Designing a nanobody against a Sphingomonas ACT domain-containing protein

The target is an ACT domain-containing protein from an unclassified Sphingomonas, possibly just one domain of it.

Target sequence: MTDPQQITVDFTPGEGAVGRIVGLVERRGFELRGLAMHDRDGRASMTLDLIARDAGRRLDVLDLQLRRLIGVHHVSTSPATDIAQ

Starting nanobody: EVQLVESGGGLVQPGGSLRLSCAASGYTGVIYLMGWYRQAPGKGREFVAAIDYSGRTVYADSVKGRFTISRDNSKNTVYLQMNSLRAEDTAVYYCAAEDRYDPDKDYWGQGTQVTVSS

Structure prediction before any mutation:
């Protein structure tokens, strides 16, 4: 059973940046289940809640794949927190 | 046109070692991400290991501590050192490379057979 997973991407906002990030994630076999973005003073952070569409998809590989995109400065991965608090 | 050629596969006894190589030709510049996937008969393709141009590595849990990925950027060549091989490692191993600029453009080799059998 696969838990939802979370990836956070820090990037320089600009024409097409959000689309490129989301597009890459989906084409690499992840289903997008949540999205939050904040943009402040030319610094943007996007958090994506993802479920792998099949058993071979890994967030740590996706991390490396996202770092290729121009304007992406930092990528971090963690399991999506399922906290009932 | 980019071509990936794998080598180093073969038959080995359990506990043995093999070293796979994959050379890319026809690519201008340094390939961003190179890696290895494998497919056993009747199963889906499974991630094994990847290494980016700066040497950052990722491994499947099933191979950590036994396999080591490395690359030579001057030759656009990736290597997989496989130690302590087990029967469940038997598969066709595919080299993969990901384009620097087009995130939807992947290159794949034809595969090399690794068989671990006593």
């Amino acid at each position: 059973m696969t838990d939802p997973q979370q990836i956070t991407v820090d990037f320089t906002p600009g024409e097409g940046a959000v689309g490129r990030i989301v597009g890459l994630v989906e084409r690499r076999g992840f289903e997008l289940r949540g999205l939050a973005m904040h943009d402040r003073d030319g610094r943007a952070s996007m958090t994506l809640d993802l479920i792998a569409r099949d058993a071979g998809r890994r967030l740590d590989v996706l991390d490396l794949q996202l770092r290729r995109l121009i304007g992406v400065h930092h990528v971090s991965t963690s399991p999506a927190t399922d906290i009932a608090q | 046109e980019v071509q990936l050629v794998e080598s180093g596969g073969g038959l080995v006894q359990p506990g043995g070692s093999l070293r796979l190589s994959c050379a890319a030709s026809g690519y201008t510049g340094v390939i961003y991400l190179m890696g290895w996937y494998r497919q056993a008969p009747g199963k889906g393709r499974e991630f094994v290991a990847a290494i980016d141009y700066s040497g950052r590595t990722v491994y499947a849990d099933s191979v950590k501590g036994r396999f080591t990925i490395s690359r030579d950027n001057s030759k656009n060549t990736v290597y997989l050192q496989m130690n302590s091989l087990r029967a469940e490692d038997t598969a066709v191993y595919y080299c993969a490379a990901e384009d620097r600029y087009d995130p939807d453009k992947d290159y794949w080799g034809q595969g090399t057979q690794v068989t671990v059998s006593s």

The site on the target spans helical residues from Leu24 to Arg28 and from Asp60 to Arg68, plus Arg58 in a loop and the tail from Asp82 to Gln85. Numbering is sequential along each chain, and CDR1 to CDR3 are the nanobody's variable loops. Nothing here is measured: structures are predicted, and each effect is judged by a computed score for the interface. The starting nanobody, which has no reliable predicted placement on the target, is the first lead.

Q: What happens with glutamine in place of Leu33 in CDR1 and alanine in place of Asp99 in CDR3?

A: Predicted affinity is lower, so the starting design stays. Neither version is placed reliably enough for contacts to explain the loss.

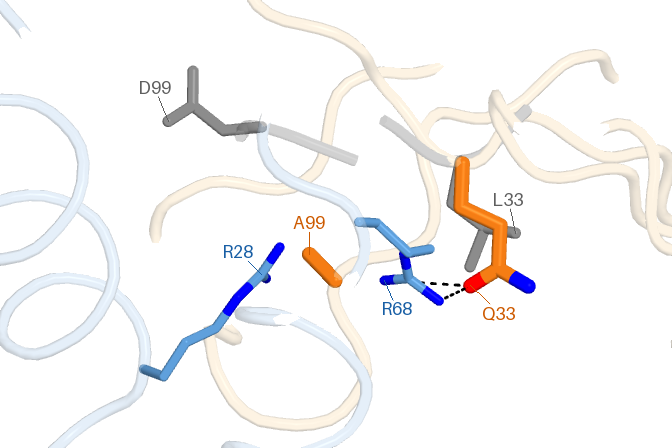
Replacements Gln33 and Ala99 near target Arg28 and Arg68, with the old binder overlaid on the new pose, old side chains gray, new ones orange and target residues blue. In every panel, a dashed line is a polar contact in that particular model; some don't hold up in repeat predictions, and the text doesn't count them.

Q: How does glycine in place of Asp102 in CDR3 fare?

A: Computed binding is about the same, and the replacement is dropped. Trading a negative charge for flexibility leaves the binding mode unresolved.

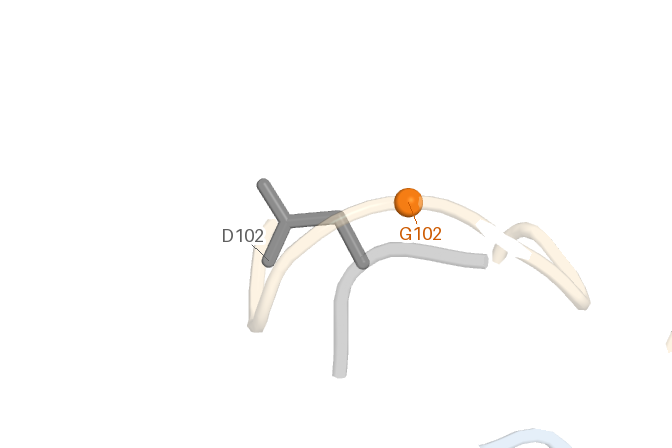
Glycine in place of Asp102, with the old binder overlaid on the new pose.

Q: What about isoleucine in place of Tyr32 and aspartate in place of Leu33?

A: This CDR1 pair is inferior by the score and is set aside. It removes an aromatic ring and adds a charge, but there is no trustworthy complex to interpret.

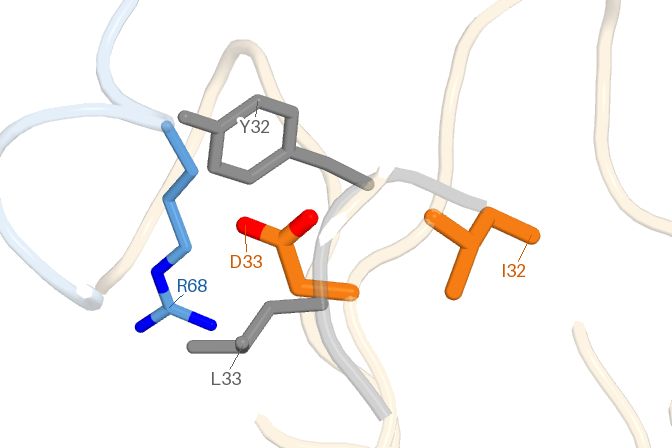
Replacements Ile32 and Asp33 near target Arg68, with the old binder overlaid on the new pose.

Q: What comes of glutamate in place of Asp99 and tyrosine in place of Arg100?

A: Predicted affinity is essentially unchanged. With a longer acid and one positive charge fewer in CDR3, the placement remains uncertain, and the starting design is still the current lead.

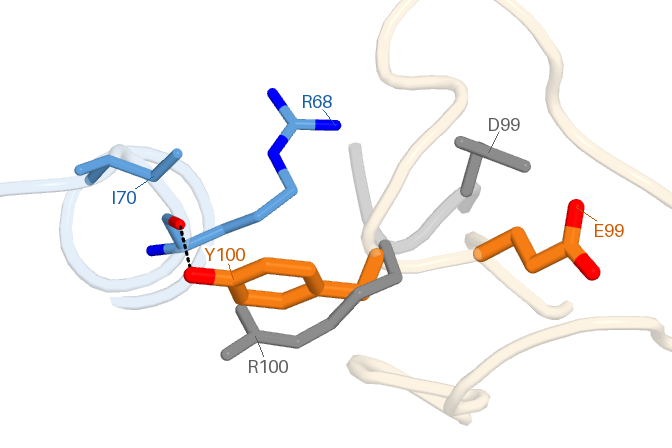
Replacements Glu99 and Tyr100 near target Arg68 and Ile70.

Q: How about lysine in place of Ser54 in CDR2 and aspartate in place of Pro103 in CDR3?

A: Computed binding goes up, and both are kept. A credible complex emerges in which Asp103 forms salt bridges with target Arg27 and Arg68, makes a backbone hydrogen bond with target Arg28 and rests against target Leu24. An acid suits this basic patch in a way proline cannot. Lys54 has no consistent contact, so Asp103 is the likelier cause, though the trial does not separate them.

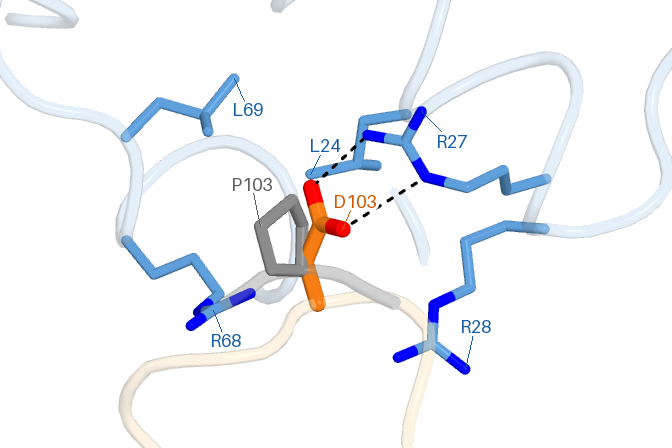
Aspartate in place of Pro103, among target Leu24, Arg27, Arg28 and Arg68.

Q: What does phenylalanine in place of Thr57 in CDR2 do?

A: Predicted affinity is higher, making this the current lead. The threonine had no stable partner, whereas Phe57 lies against target Ala84 and Gln85 and pairs its backbone with that of Ala84. Binder Lys54 and Arg56 also gain contacts with target Gln85, and binder Val58 with target Ile83. The larger ring probably helps settle the target's tail along CDR2.

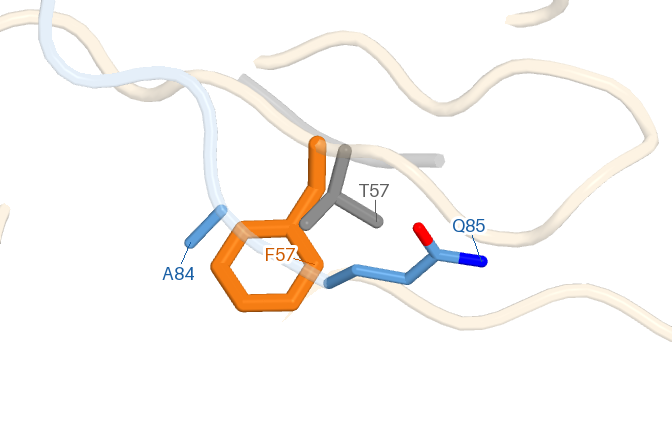
Phenylalanine in place of Thr57, beside target Ala84 and Gln85.

Q: What follows from leucine in place of Ile31 in CDR1 and phenylalanine in place of Arg56 in CDR2?

A: The pair is superior by the score and is carried forward. Position 31 has no lasting contact either way. Arg56 sat close to the like charge of target Arg67, while Phe56 lies against target Ile83 and Gln85. Exchanging repulsion for nonpolar packing may explain the gain, even though binder Tyr101 loses a backbone hydrogen bond to target Arg68 and binder Asp104 a salt bridge to target Arg27.

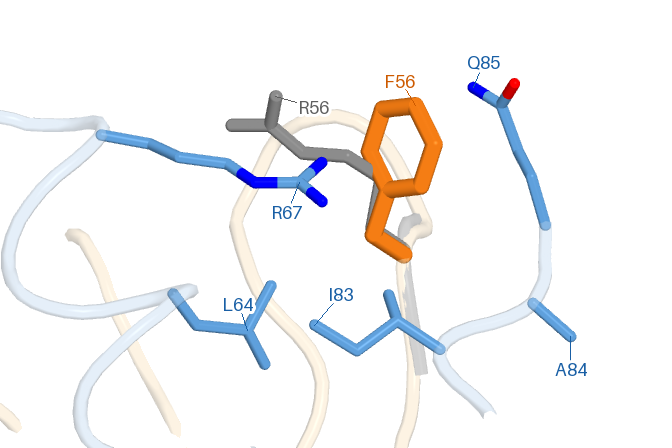
Phenylalanine in place of Arg56, near target Arg67, Ile83 and Gln85.

Q: What happens with asparagine in place of both Tyr59 in CDR2 and Asp106 in CDR3?

A: Computed binding goes down sharply, and the current lead stands. Tyr59 made a backbone hydrogen bond to target Arg58, and Asp106 a salt bridge with target Arg28. The variant cannot be placed reliably. Neutralizing the acid is a plausible cause, but losing the ring may also matter.

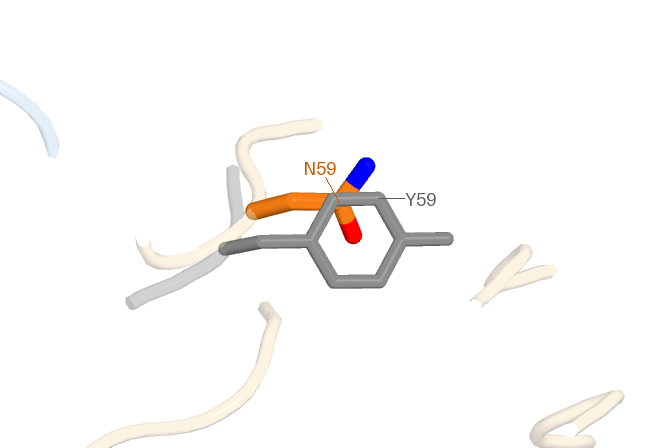
Asparagine in place of Tyr59.

Q: How do isoleucine in place of Leu33 in CDR1 and asparagine in place of Gly55 in CDR2 fare?

A: Predicted affinity is lower, so neither is kept. Ile33 retains the contact with target Leu64 and adds target Gln65, while position 55 still only grazes the tail. CDR3 gains salt bridges, but binder Val58 leaves target Leu64 and binder Asp99 loses a backbone hydrogen bond to target Arg68. Isoleucine's branching may disturb the packing, or the loop may need glycine's flexibility.

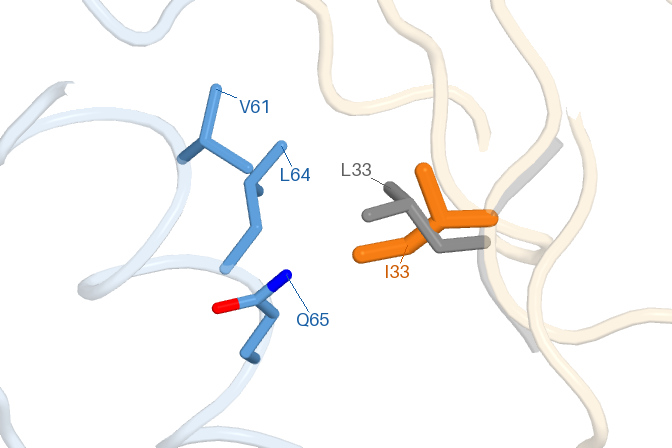
Isoleucine in place of Leu33, near target Val61, Leu64 and Gln65.

Q: What about tyrosine in place of Phe57 and phenylalanine in place of Val58?

A: This CDR2 pair is far inferior by the score and is discarded. Phe57 held the target's tail, and Val58 nestled among target Asp60, Leu64 and Ile83. No dependable complex remains. A ring may be too bulky for the valine's space, although the added hydroxyl at 57 could share the blame.

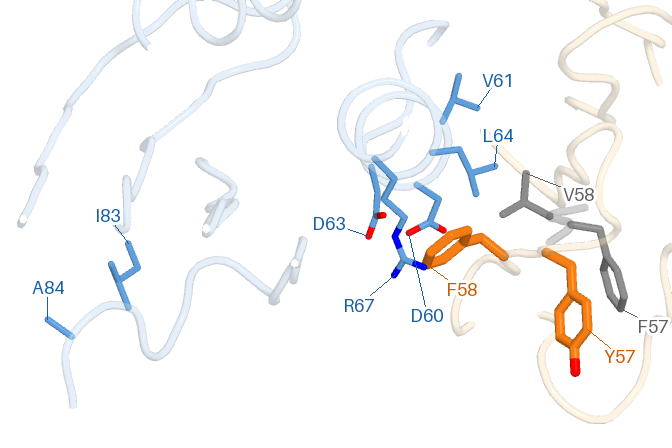
Replacements Tyr57 and Phe58 near target Asp60, Leu64, Ile83 and Ala84.

Q: What does histidine in place of Tyr32 in CDR1 do?

A: Computed binding goes down, and tyrosine stays. Tyr32 presses against target Leu64 and Arg68 and hydrogen bonds to the backbone of each. Histidine loses the bond to Arg68 and the packing against Leu64, while CDR3 gains some contacts and sheds others. The smaller ring seems unable to match tyrosine's reach.

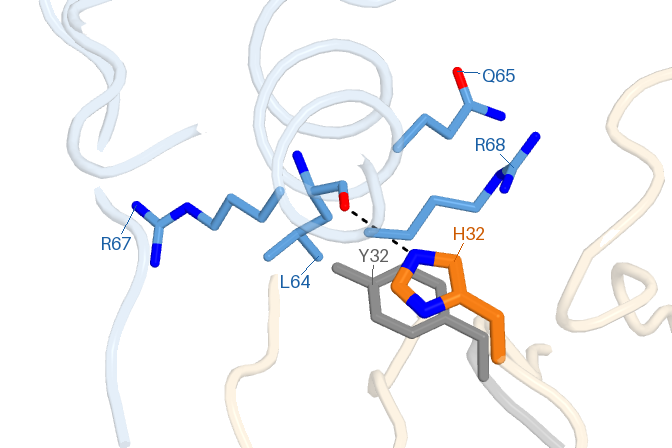
Histidine in place of Tyr32, near target Leu64 and Arg68.

Q: How about isoleucine in place of Tyr53 in CDR2?

A: Predicted affinity is higher, and the replacement joins the current lead. Neither side chain consistently meets the target, so the effect is probably indirect. Binder Asp52 now leans on target Leu64. Target Arg68 recovers its backbone hydrogen bond with binder Tyr101 and its salt bridge with binder Asp103, while losing its bond with binder Asp99.

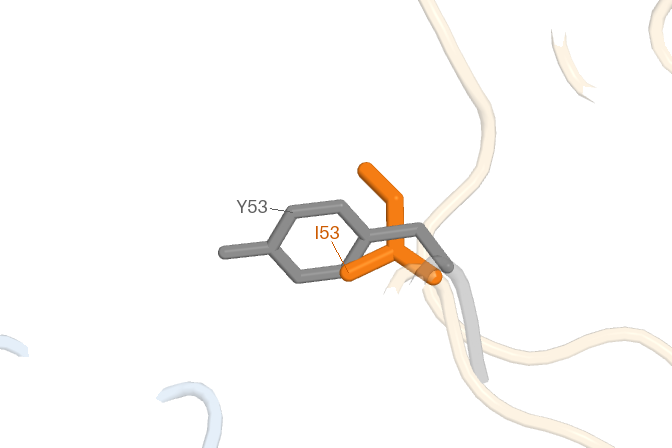
Isoleucine in place of Tyr53.

Q: What comes of glutamine in place of Phe56 in CDR2?

A: It is inferior by the score, so phenylalanine remains. Glutamine still touches target Ile83 and Gln85 and adds a hydrogen bond to target Arg67, but binder Asp52 slips off target Leu64. The new polar bond apparently does not repay the loss of a broad nonpolar ring.

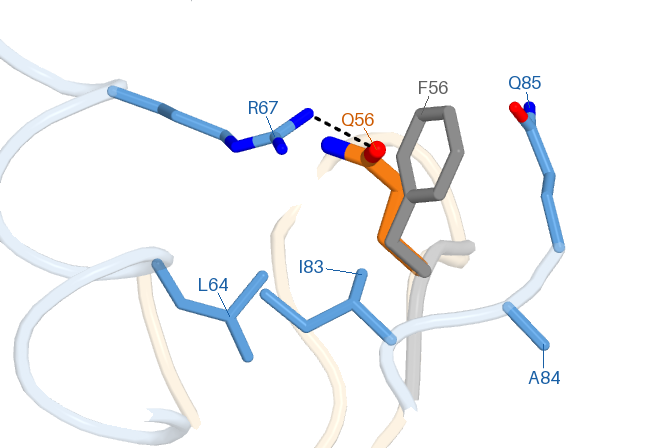
Glutamine in place of Phe56, near target Arg67, Ile83 and Gln85.

Q: What happens with tyrosine in place of Leu33 in CDR1?

A: Predicted affinity is much lower, and leucine is retained. Leu33 sat against target Leu64, whereas the variant has no convincing placement. Tyrosine is probably too large here. The earlier glutamine, aspartate and isoleucine trials also fit a preference for leucine's shape and nonpolar character, though each included another replacement.

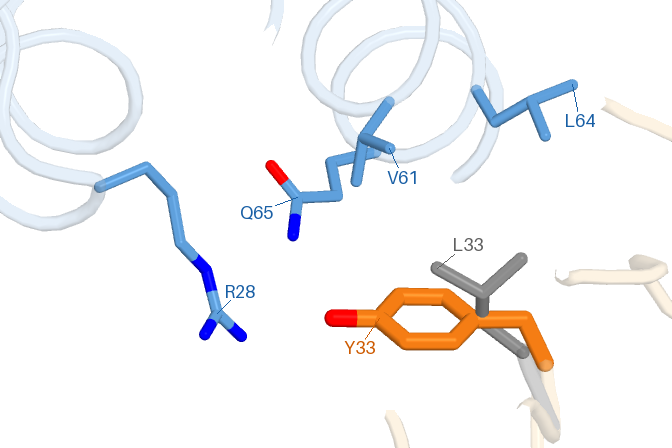
Tyrosine in place of Leu33, overlaid on the earlier pose near target Val61, Leu64 and Gln65.

Q: How do methionine in place of Tyr59 in CDR2 and glutamate in place of Asp102 in CDR3 fare?

A: Computed binding goes up, and both are adopted. Met59 only brushes target Arg58, giving up the backbone hydrogen bond, and position 102 stays at the fringe of target Arg68. Binder Asp103 gains packing against target Arg27, while binder Asp52 loosens from target Leu64. These contacts do not clearly explain the gain.

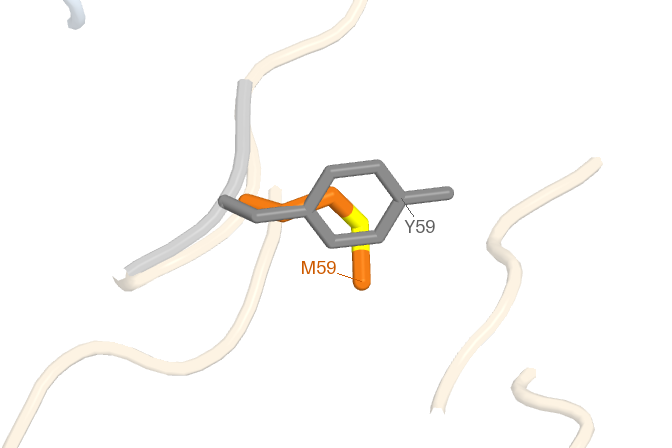
Methionine in place of Tyr59.

Q: What about tyrosine in place of Asp52 in CDR2 and serine in place of Asp103 in CDR3?

A: The variant is far inferior by the score, and the current lead holds. Asp52 only skimmed target Leu64, but Asp103 formed salt bridges with target Arg27 and Arg68, which serine cannot do. The placement becomes unreliable, and either the lost charge or the added bulk could be responsible.

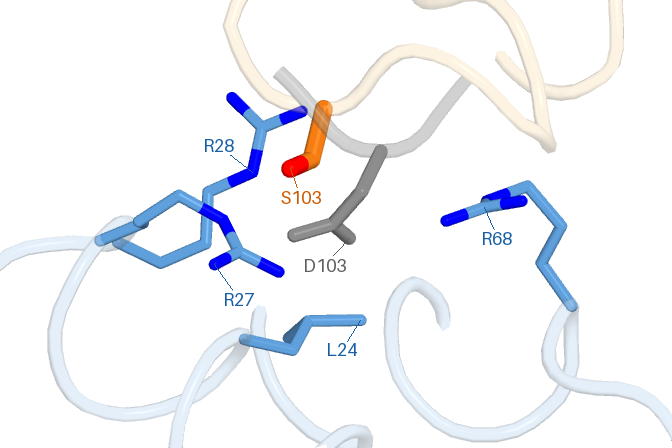
Serine in place of Asp103, overlaid on the earlier pose near target Arg27, Arg28 and Arg68.

Q: What if tyrosine in place of Asp52 is paired with asparagine in place of Asp99 in CDR3?

A: Computed binding goes down steeply, and both are dropped. Asp52 and Asp99 made only glancing contact with target Leu64 and Arg68 respectively, yet the complex becomes uncertain. Two large losses share Tyr52, suggesting that the ring crowds the interface, but it is never tested alone.

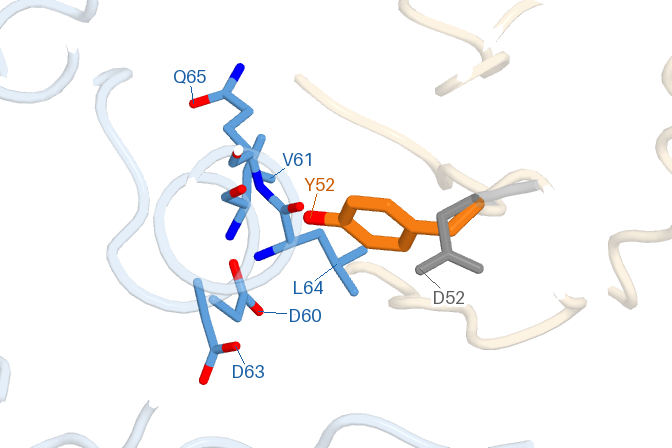
Tyrosine in place of Asp52, overlaid on the earlier pose near target Asp60, Val61 and Leu64.

The best design overall carries Leu31, Ile53, Lys54, Phe56, Phe57, Met59, Glu102 and Asp103. Its predicted affinity is far higher than the starting nanobody's, and its interface is modelled with confidence.

Final sequence: EVQLVESGGGLVQPGGSLRLSCAASGYTGVLYLMGWYRQAPGKGREFVAAIDIKGFFVMADSVKGRFTISRDNSKNTVYLQMNSLRAEDTAVYYCAAEDRYEDDKDYWGQGTQVTVSS

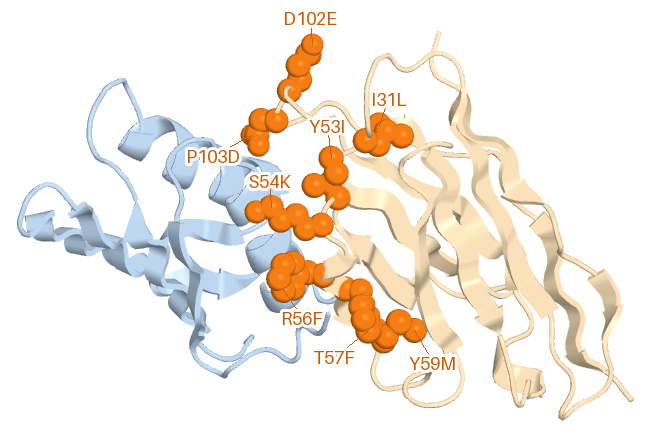
The final complex, with the target pale blue, the binder pale orange and side chains that differ from the start as orange spheres.

For this target, the predictions favor an acidic CDR3 facing the arginines. Binder Asp103 pairs with target Arg27 and Arg68, and binder Glu98 and Asp106 with target Arg28. Around target Leu64 they favor closely fitted binder side chains: tyrosine at 32 to reach the helix backbone, leucine at 33 and a compact valine at 58.

Along the target's tail they favor phenylalanines at binder positions 56 and 57, supported by backbone hydrogen bonds from 54 and 57. The framework takes part too, with Phe47 against target Arg58 and Val61, and Lys64 paired with target Asp82.

The predictions argue against tyrosine at binder position 33, histidine at 32 and glutamine at 56. Less certainly, since the evidence comes from paired replacements, they also discourage large rings at 52 and 58, a positive charge at 56 and neutralizing the acids at 103 and 106.